# Substitutions in a nanobody against an alpha/beta fold hydrolase

The target was an alpha/beta fold hydrolase from Oscillatoriophycideae.

Target sequence: MHSTPLLLIHPIGVGLSRQFWHRFCSAWYQSGCTNPIYNPDLLGCGESEMPHIAYTPADWAAQLQHFLQTVIQKPVTLVVQGALLPVALELVQLQTQPNLIQKVALHNESMIEE

Starting nanobody, numbered sequentially along the chain: QVQLVESGGGVVQAGGSLRLSCAASGSDFSIFLVAWYRQAPGNVRRLVAAILLYGGRTNYEDSVRGRFTISRDNAENTVSLQMNSLKPEDTAIYYCNVKAYPRRSGDEYSSWGQGTQVTVSS

Predicted starting complex, target first:
């Protein structure tokens, strides 16, 4: 039986991207866990050529719903940096049948963690 | 890879209209964002318009707002840029850019078209 995939939601801020989760991912695999990890950059992050639009939580939720439906295609545990809880809540409200969110876990680390 | 074909460029008089199209092909990608950029001679490539394919939200550069409309044709898997009330300063090479996820991968992929020339004469 394969472990439930993790979908990571990184915080928004100057210079923040999926790189926020680097230490988490390293620790996760060093502990022997085999869950697949999906760690996409949110719209407007990580890419220098991304259109400079004022993205909203609804935009990010729609992005992640699309990602769930077309890339992952199976139920996940969401791992959410606490400031992004509004995005996770929007995403939960977008679920249909089948529901692709099995669990939501909050990760409440400081954005200035080193 | 996603392959892009732009079309619809050409020469038009000021006040005229053109419709650019961007057709994407590739069976292993899920496109989530399409943008049009333009590059005038001697200038950097600049965003003109963008559309988020889920939710349909659009954005425009201020100088084209109200004149240009970006839209998706769901039946043809194409994105179009309707350009009305064209001005000489709209003269540029127009590029289509897509952001996509490869199927079964979390990596983001970006692809550019070859560009199509738009020339607006006085």
């Amino acid at each position: 039986m394969h472990s439930t995939p993790l979908l990571l939601i990184h915080p928004i801020g100057v210079g923040l991207s999926r790189q926020f989760w680097h230490r988490f991912c390293s620790a996760w695999y060093q502990s022997g866990c085999t869950n697949p990890i999906y760690n996409p950059d949110l719209l407007g992050c990580g890419e220098s050529e991304m259109p400079h639009i004022a993205y909203t939580p609804a935009d990010w939720a729609a992005q992640l719903q699309h990602f769930l439906q077309t890339v992952i295609q199976k139920p996940v545990t969401l791992v959410v940096q606490g400031a992004l809880l509004p995005v996770a809540l929007e995403l939960v409200q977008l679920q249909t049948q089948p529901n692709l969110i099995q669990k939501v876990a909050l990760h409440n680390e400081s954005m200035i963690e080193e | 890879q996603v392959q892009l074909v732009e079309s619809g460029g050409g020469v038009v008089q000021a006040g005229g209209s053109l419709r650019l199209s961007c057709a994407a092909s590739g069976s292993d990608f899920s496109i989530f964002l399409v943008a049009w950029y333009r590059q005038a001679p001697g200038n950097v490539r600049r965003l003109v318009a963008a559309i988020l394919l889920y939710g349909g939200r659009t954005n425009y550069e201020d100088s084209v707002r109200g004149r240009f409309t970006i839209s998706r044709d769901n039946a043809e898997n194409t994105v179009s840029l309707q350009m009305n009330s064209l001005k000489p300063e709209d003269t540029a090479i127009y590029y289509c850019n897509v952001k996509a996820y490869p199927r079964r991968s979390g990596d983001e992929y970006s692809s550019w078209g070859q560009g199509t020339q738009v020339t607006v004469s006085s």

All structures and binding changes described here were predicted by computation, not observed in experiments.

## Y54S

With Y54S, the binder far outperformed the starting design in predicted affinity. In CDR2, Y54 had rested against target H66 and hydrogen-bonded to it. The serine still touched H66, but also met target A62 and hydrogen-bonded to its backbone, while the backbone of binder I31 gained a bond to H66. A smaller side chain may have let both loops settle against this helix. The mutant became the parent, the design on which further substitutions were made.

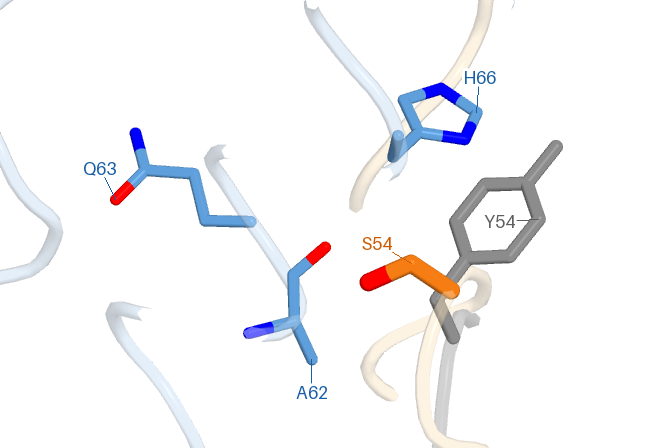
Y54S beside target A62, Q63 and H66, with the old side chain gray, the new one orange and target residues blue. Throughout, dashed lines are the polar contacts of just the one model drawn; the text follows the consensus of the predictions, so the two can differ.

## S30T+Y101I

By the model's reckoning, S30T+Y101I was a far weaker binder than the parent. In CDR1, S30 had hydrogen-bonded to target H66 and T70. In CDR3, Y101 had bonded to target Q63 and lain against F67 and V71. The mutant could not be placed reliably, so its contacts were unknown. Isoleucine lacks tyrosine's ring and hydroxyl, but either substitution could have been responsible, and neither was kept.

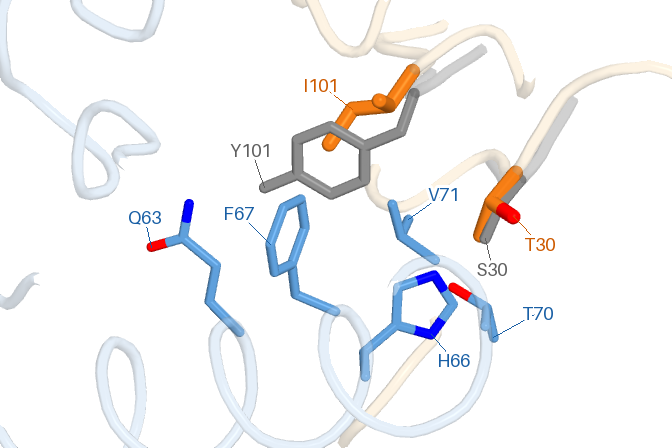
S30T+Y101I laid onto the parent's pose, with target Q63, H66, F67, T70 and V71.

## F32V

When F32V modified CDR1, predicted affinity fell. The phenylalanine had spanned target L43 and H66, whereas valine reached only L43. Binder L52 also lost its contact with L43, and a new hydrogen bond from binder K99 to the backbone of target M50 did not compensate. Valine was probably too small for the space, and F32 stayed.

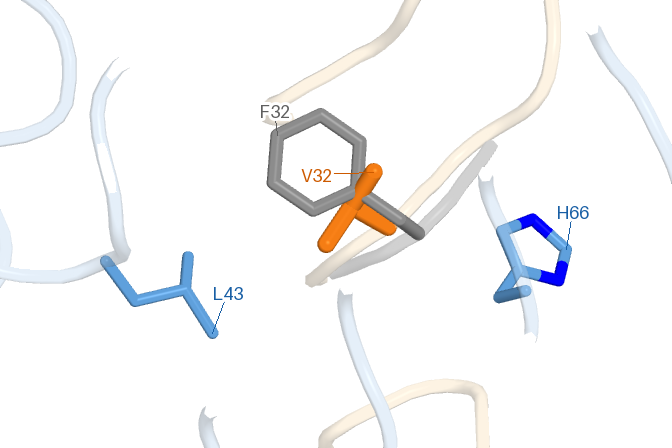
F32V with target L43 and H66.

## I31F

For I31F, the predicted outcome was a loss of affinity. This CDR1 position bonded to target H66 through its backbone both before and after, and the added ring found no partner. The contacts did not explain the loss, and the parent was retained.

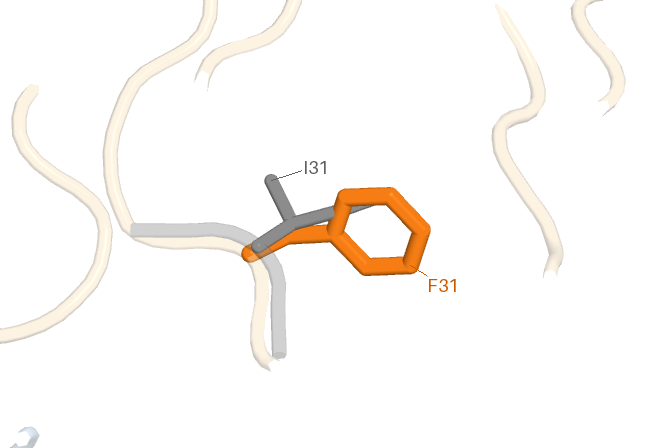
I31F, with no target residue near enough to be drawn.

## L33I+G55N

In the L33I+G55N mutant, the modelled interaction was strengthened. In CDR1, I33 kept the leucine's contact with target P51 and added L43. In CDR2, G55 had only grazed target A62, while asparagine sat against it and hydrogen-bonded to target D59. The backbone of binder G106 gained a bond to target R18, although binder S30 and I31 lost theirs to target H66. Better hydrophobic fit, the new polar contacts or both may have helped. Both substitutions entered the parent.

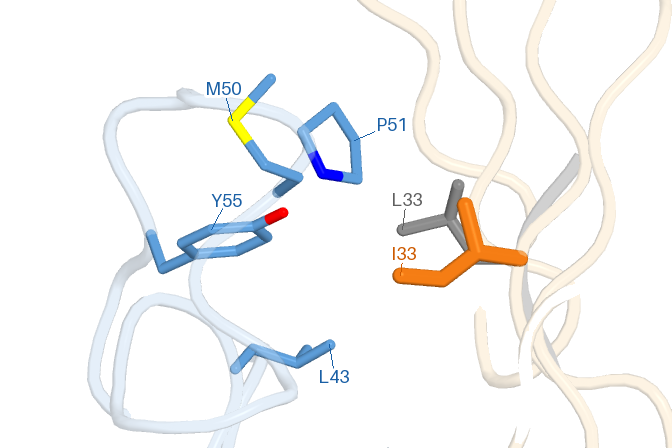
L33I with target L43, M50, P51 and Y55.

## N59W+G106L

Computed affinity after N59W+G106L stood far below that of the parent. Binder N59 in CDR2 had leaned on target I53, and G106 in CDR3 had made the backbone bond to target R18. No trustworthy arrangement of the mutant complex emerged. Added bulk at either site, or the loss of glycine's flexibility, might have disrupted the fit. The pair was discarded.

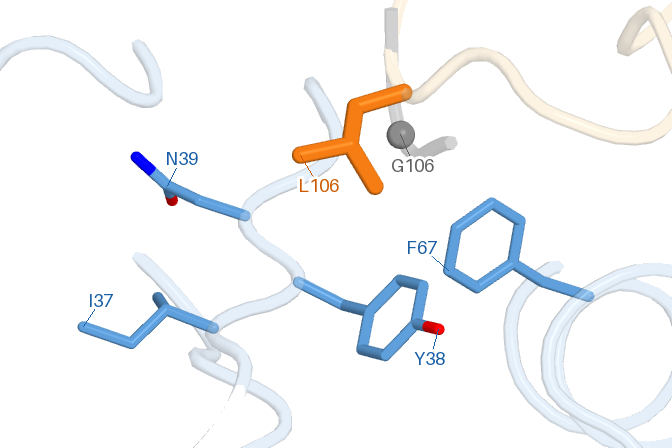
G106L with target I37, Y38, N39 and F67.

## Y101F

With Y101F, the binder was predicted to underperform the parent by a wide margin. The CDR3 tyrosine had contacted target P40, F67 and V71 while hydrogen-bonding to Q63. The model found no dependable binding position for the mutant. Because phenylalanine differs only by the missing hydroxyl, the bond to Q63 was plausibly an anchor for the loop. Y101 stayed.

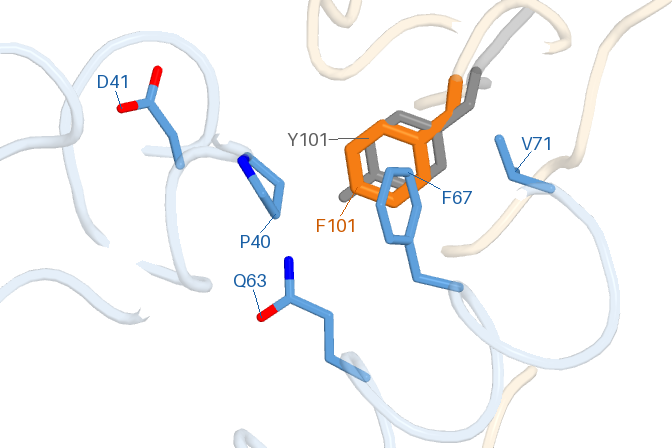
Y101F with target P40, D41, Q63, F67 and V71.

## S54T+P102V

The model rated S54T+P102V a far stronger binder than the parent. In CDR2, threonine kept the serine's contacts with target A62 and H66 and added Q63. Position 102 in CDR3 merely brushed target V71 as either residue. Binder S30 regained its bond to H66, and binder Y101 came against H66 too. Meanwhile, binder I33 left target L43, and binder G106 and D107 lost their hydrogen bond and salt bridge to target R18.

Threonine's extra methyl may have filled a gap along the helix, and removing proline may have relaxed CDR3, but the effects could not be separated. Both substitutions were carried forward.

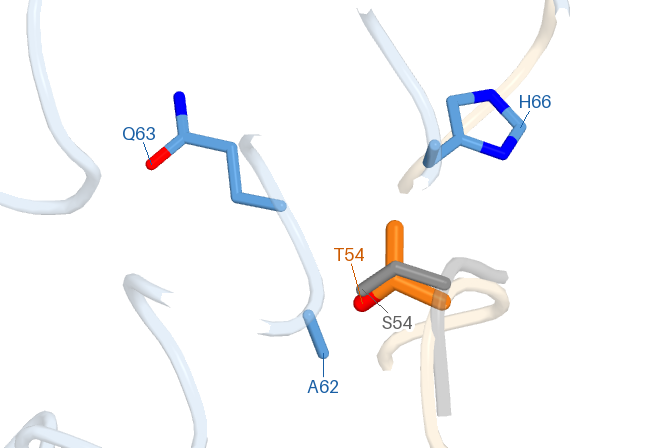
S54T with target A62, Q63 and H66.

## V102P+E108Q

Once V102P+E108Q altered CDR3, predicted affinity dropped sharply. The restored proline, like valine, hardly met target V71. Q108 kept the glutamate's contact with target E47 and its hydrogen bond to S48, though it no longer packed against S48. Other contacts shifted, with binder Y101 leaving target H66 and binder S30 losing its packing on target T70.

Removing a negative charge beside E47 might have seemed helpful, but any benefit was outweighed, perhaps by a change in loop shape. The parent was kept.

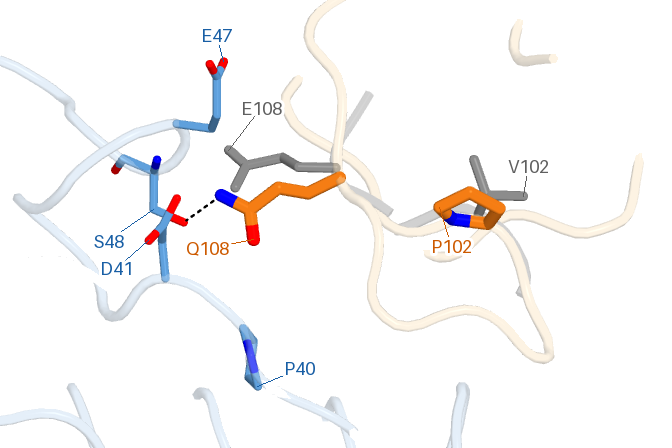
V102P+E108Q with target P40, D41, E47 and S48.

## I31V+L52I

The prediction for I31V+L52I was reduced affinity. Position 31 in CDR1 had only marginal contact with target H66 either way. In CDR2, L52 had touched target Y55 and D59, but isoleucine kept only Y55. Moving the side chain's branch point may have spoiled that fit, although a cost from I31V could not be excluded. Neither was adopted.

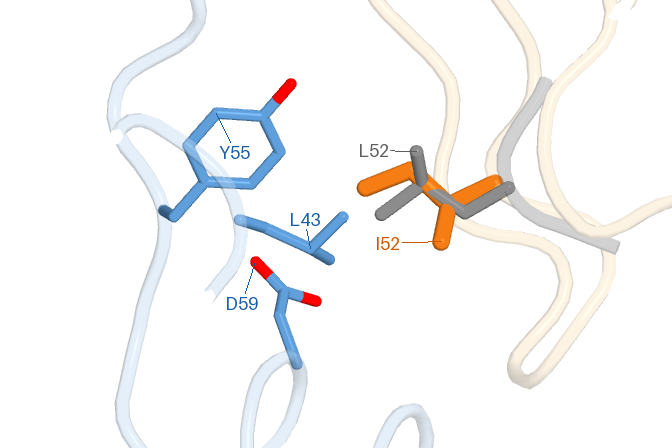
L52I with target L43, Y55 and D59.

## S105D

In the S105D mutant, the computed interaction was essentially preserved. Serine and aspartate alike only skimmed target Y38 and V71, suggesting that this CDR3 position was peripheral enough to tolerate a charge. A new contact between binder Y37 and target M50 brought no clear benefit, so the parent remained unchanged.

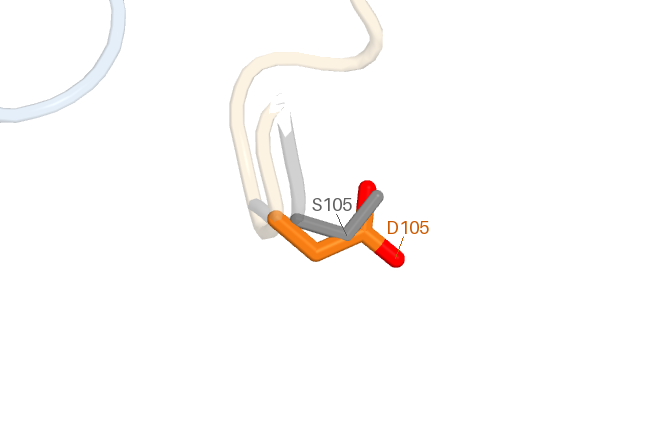
S105D, with no target residue close enough to appear.

## F32H

Expected affinity after F32H lay below the parent's. The CDR1 phenylalanine had packed against target L43, while histidine made only glancing contact with L43, S48, Q63 and H66. Binder I33 and L52 picked up contacts with L43 without rescuing the result. Together with F32V, this suggested that the site needed both size and hydrophobicity. F32 was retained.

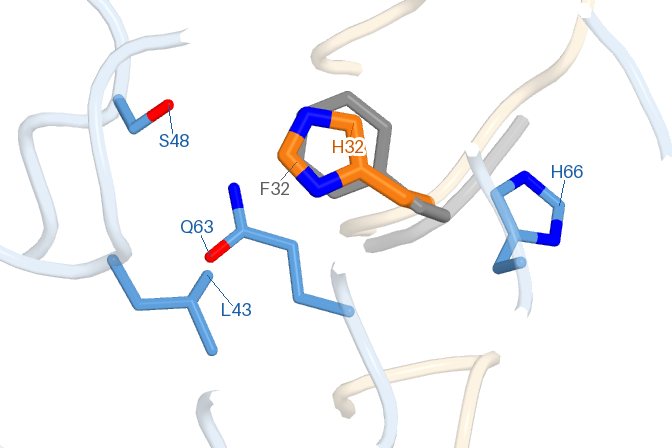
F32H with target L43, S48, Q63 and H66.

## S30R

Carrying S30R, the binder underperformed the parent in the prediction. The CDR1 serine had hydrogen-bonded to target H66 and T70. Arginine still lay against T70 but made neither bond, probably because its polar end extended too far from the backbone for such close partners. The substitution was dropped.

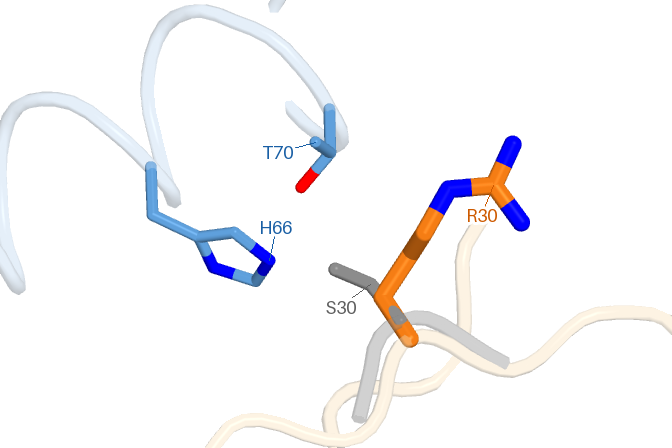
S30R with target H66 and T70.

## S30T+E108P

According to the model, S30T+E108P bound far more weakly than the parent. Despite its hydroxyl, T30 lost the serine's bonds to target H66 and T70 and simply rested on T70. P108 gave up the glutamate's bond to target S48 and lay against R18, D41 and E47. Packing also shifted elsewhere, with binder I33 and L47 both leaving target P51. Lost hydrogen bonds and a stiffer CDR3 could each have contributed, and neither substitution was kept.

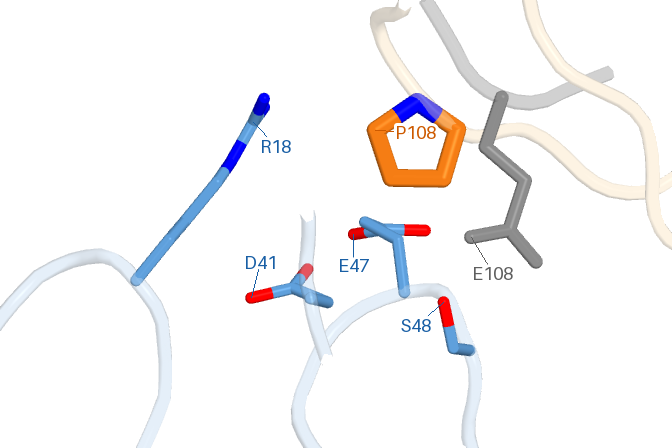
E108P with target R18, D41, E47 and S48.

## Y101F+E108Y

When CDR3 received Y101F+E108Y, modelled affinity fell steeply. F101 kept the ring contacts with target H66, F67 and V71 but lost the bond to Q63. Y108 left target S48, hydrogen-bonded to Q63 and the backbone of D41, and touched D41, E47 and M50. Binder T54 lost its contact with Q63.

The result echoed Y101F alone in an earlier parent, suggesting that a bond to Q63 from elsewhere could not replace the original, though E108Y may have had its own cost. The parent stood.

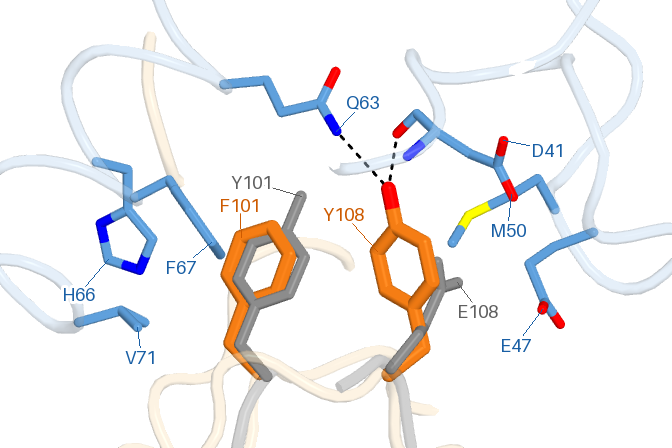
Y101F+E108Y with target D41, E47, M50, Q63, H66, F67 and V71.

## A50R+R57S

For A50R+R57S, the computed outcome was a loss of affinity. In CDR2, binder A50 had scarcely reached target P51 and I53, and arginine there packed against target M50 and I53. However, S57 barely reached target D59, giving up R57's salt bridge to it and the hydrogen bond to the backbone of target A54. Binder I33 and L47 also left P51. The new packing apparently could not repay these losses, and the pair was rejected.

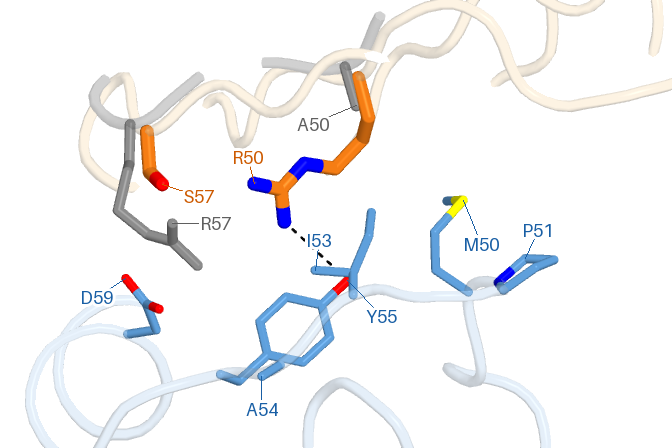
A50R+R57S with target M50, P51, I53, A54, Y55 and D59.

## The final design and what the predictions favored

The best design was the S54T+P102V mutant, which differed from the start by L33I+Y54T+G55N+P102V. Its predicted binding was far better than the starting nanobody's, and its interface was modelled with confidence.

Final sequence: QVQLVESGGGVVQAGGSLRLSCAASGSDFSIFIVAWYRQAPGNVRRLVAAILLTNGRTNYEDSVRGRFTISRDNAENTVSLQMNSLKPEDTAIYYCNVKAYVRRSGDEYSSWGQGTQVTVSS

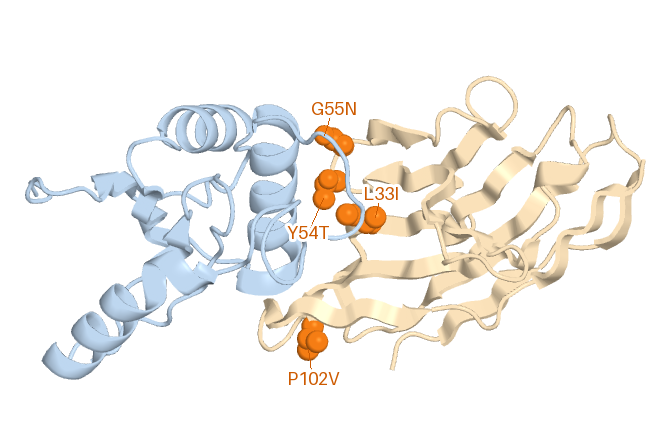
The final complex, with the target pale blue, the binder pale orange and side chains that differ from the start as orange spheres.

Along the target helix from D59 to V71, the predictions favored closely fitting side chains with well-placed polar groups. On the binder, these were serine at 30 for target H66 and T70, a small residue such as threonine at 54 for target A62, Q63 and H66, and tyrosine at 101, with its hydroxyl on target Q63 and its ring against F67 and V71. Binder L52, N55 and the positively charged R57 surrounded target D59.

Against the target's loops, the favored binder was more hydrophobic, with F32 on target L43 and with I33 and framework L47 on target P51. In CDR3, V102 and E108 belonged to the best combination, although neither was tested alone.

The predictions disfavored removing the Y101 hydroxyl, making position 32 smaller or more polar, and placing bulky residues at 30, 31 or 54. Paired substitutions also cautioned against giving up the R57 salt bridge or enlarging binder positions 59 and 106. Extra contacts alone were a poor guide, since several mutants gained them and still lost predicted affinity.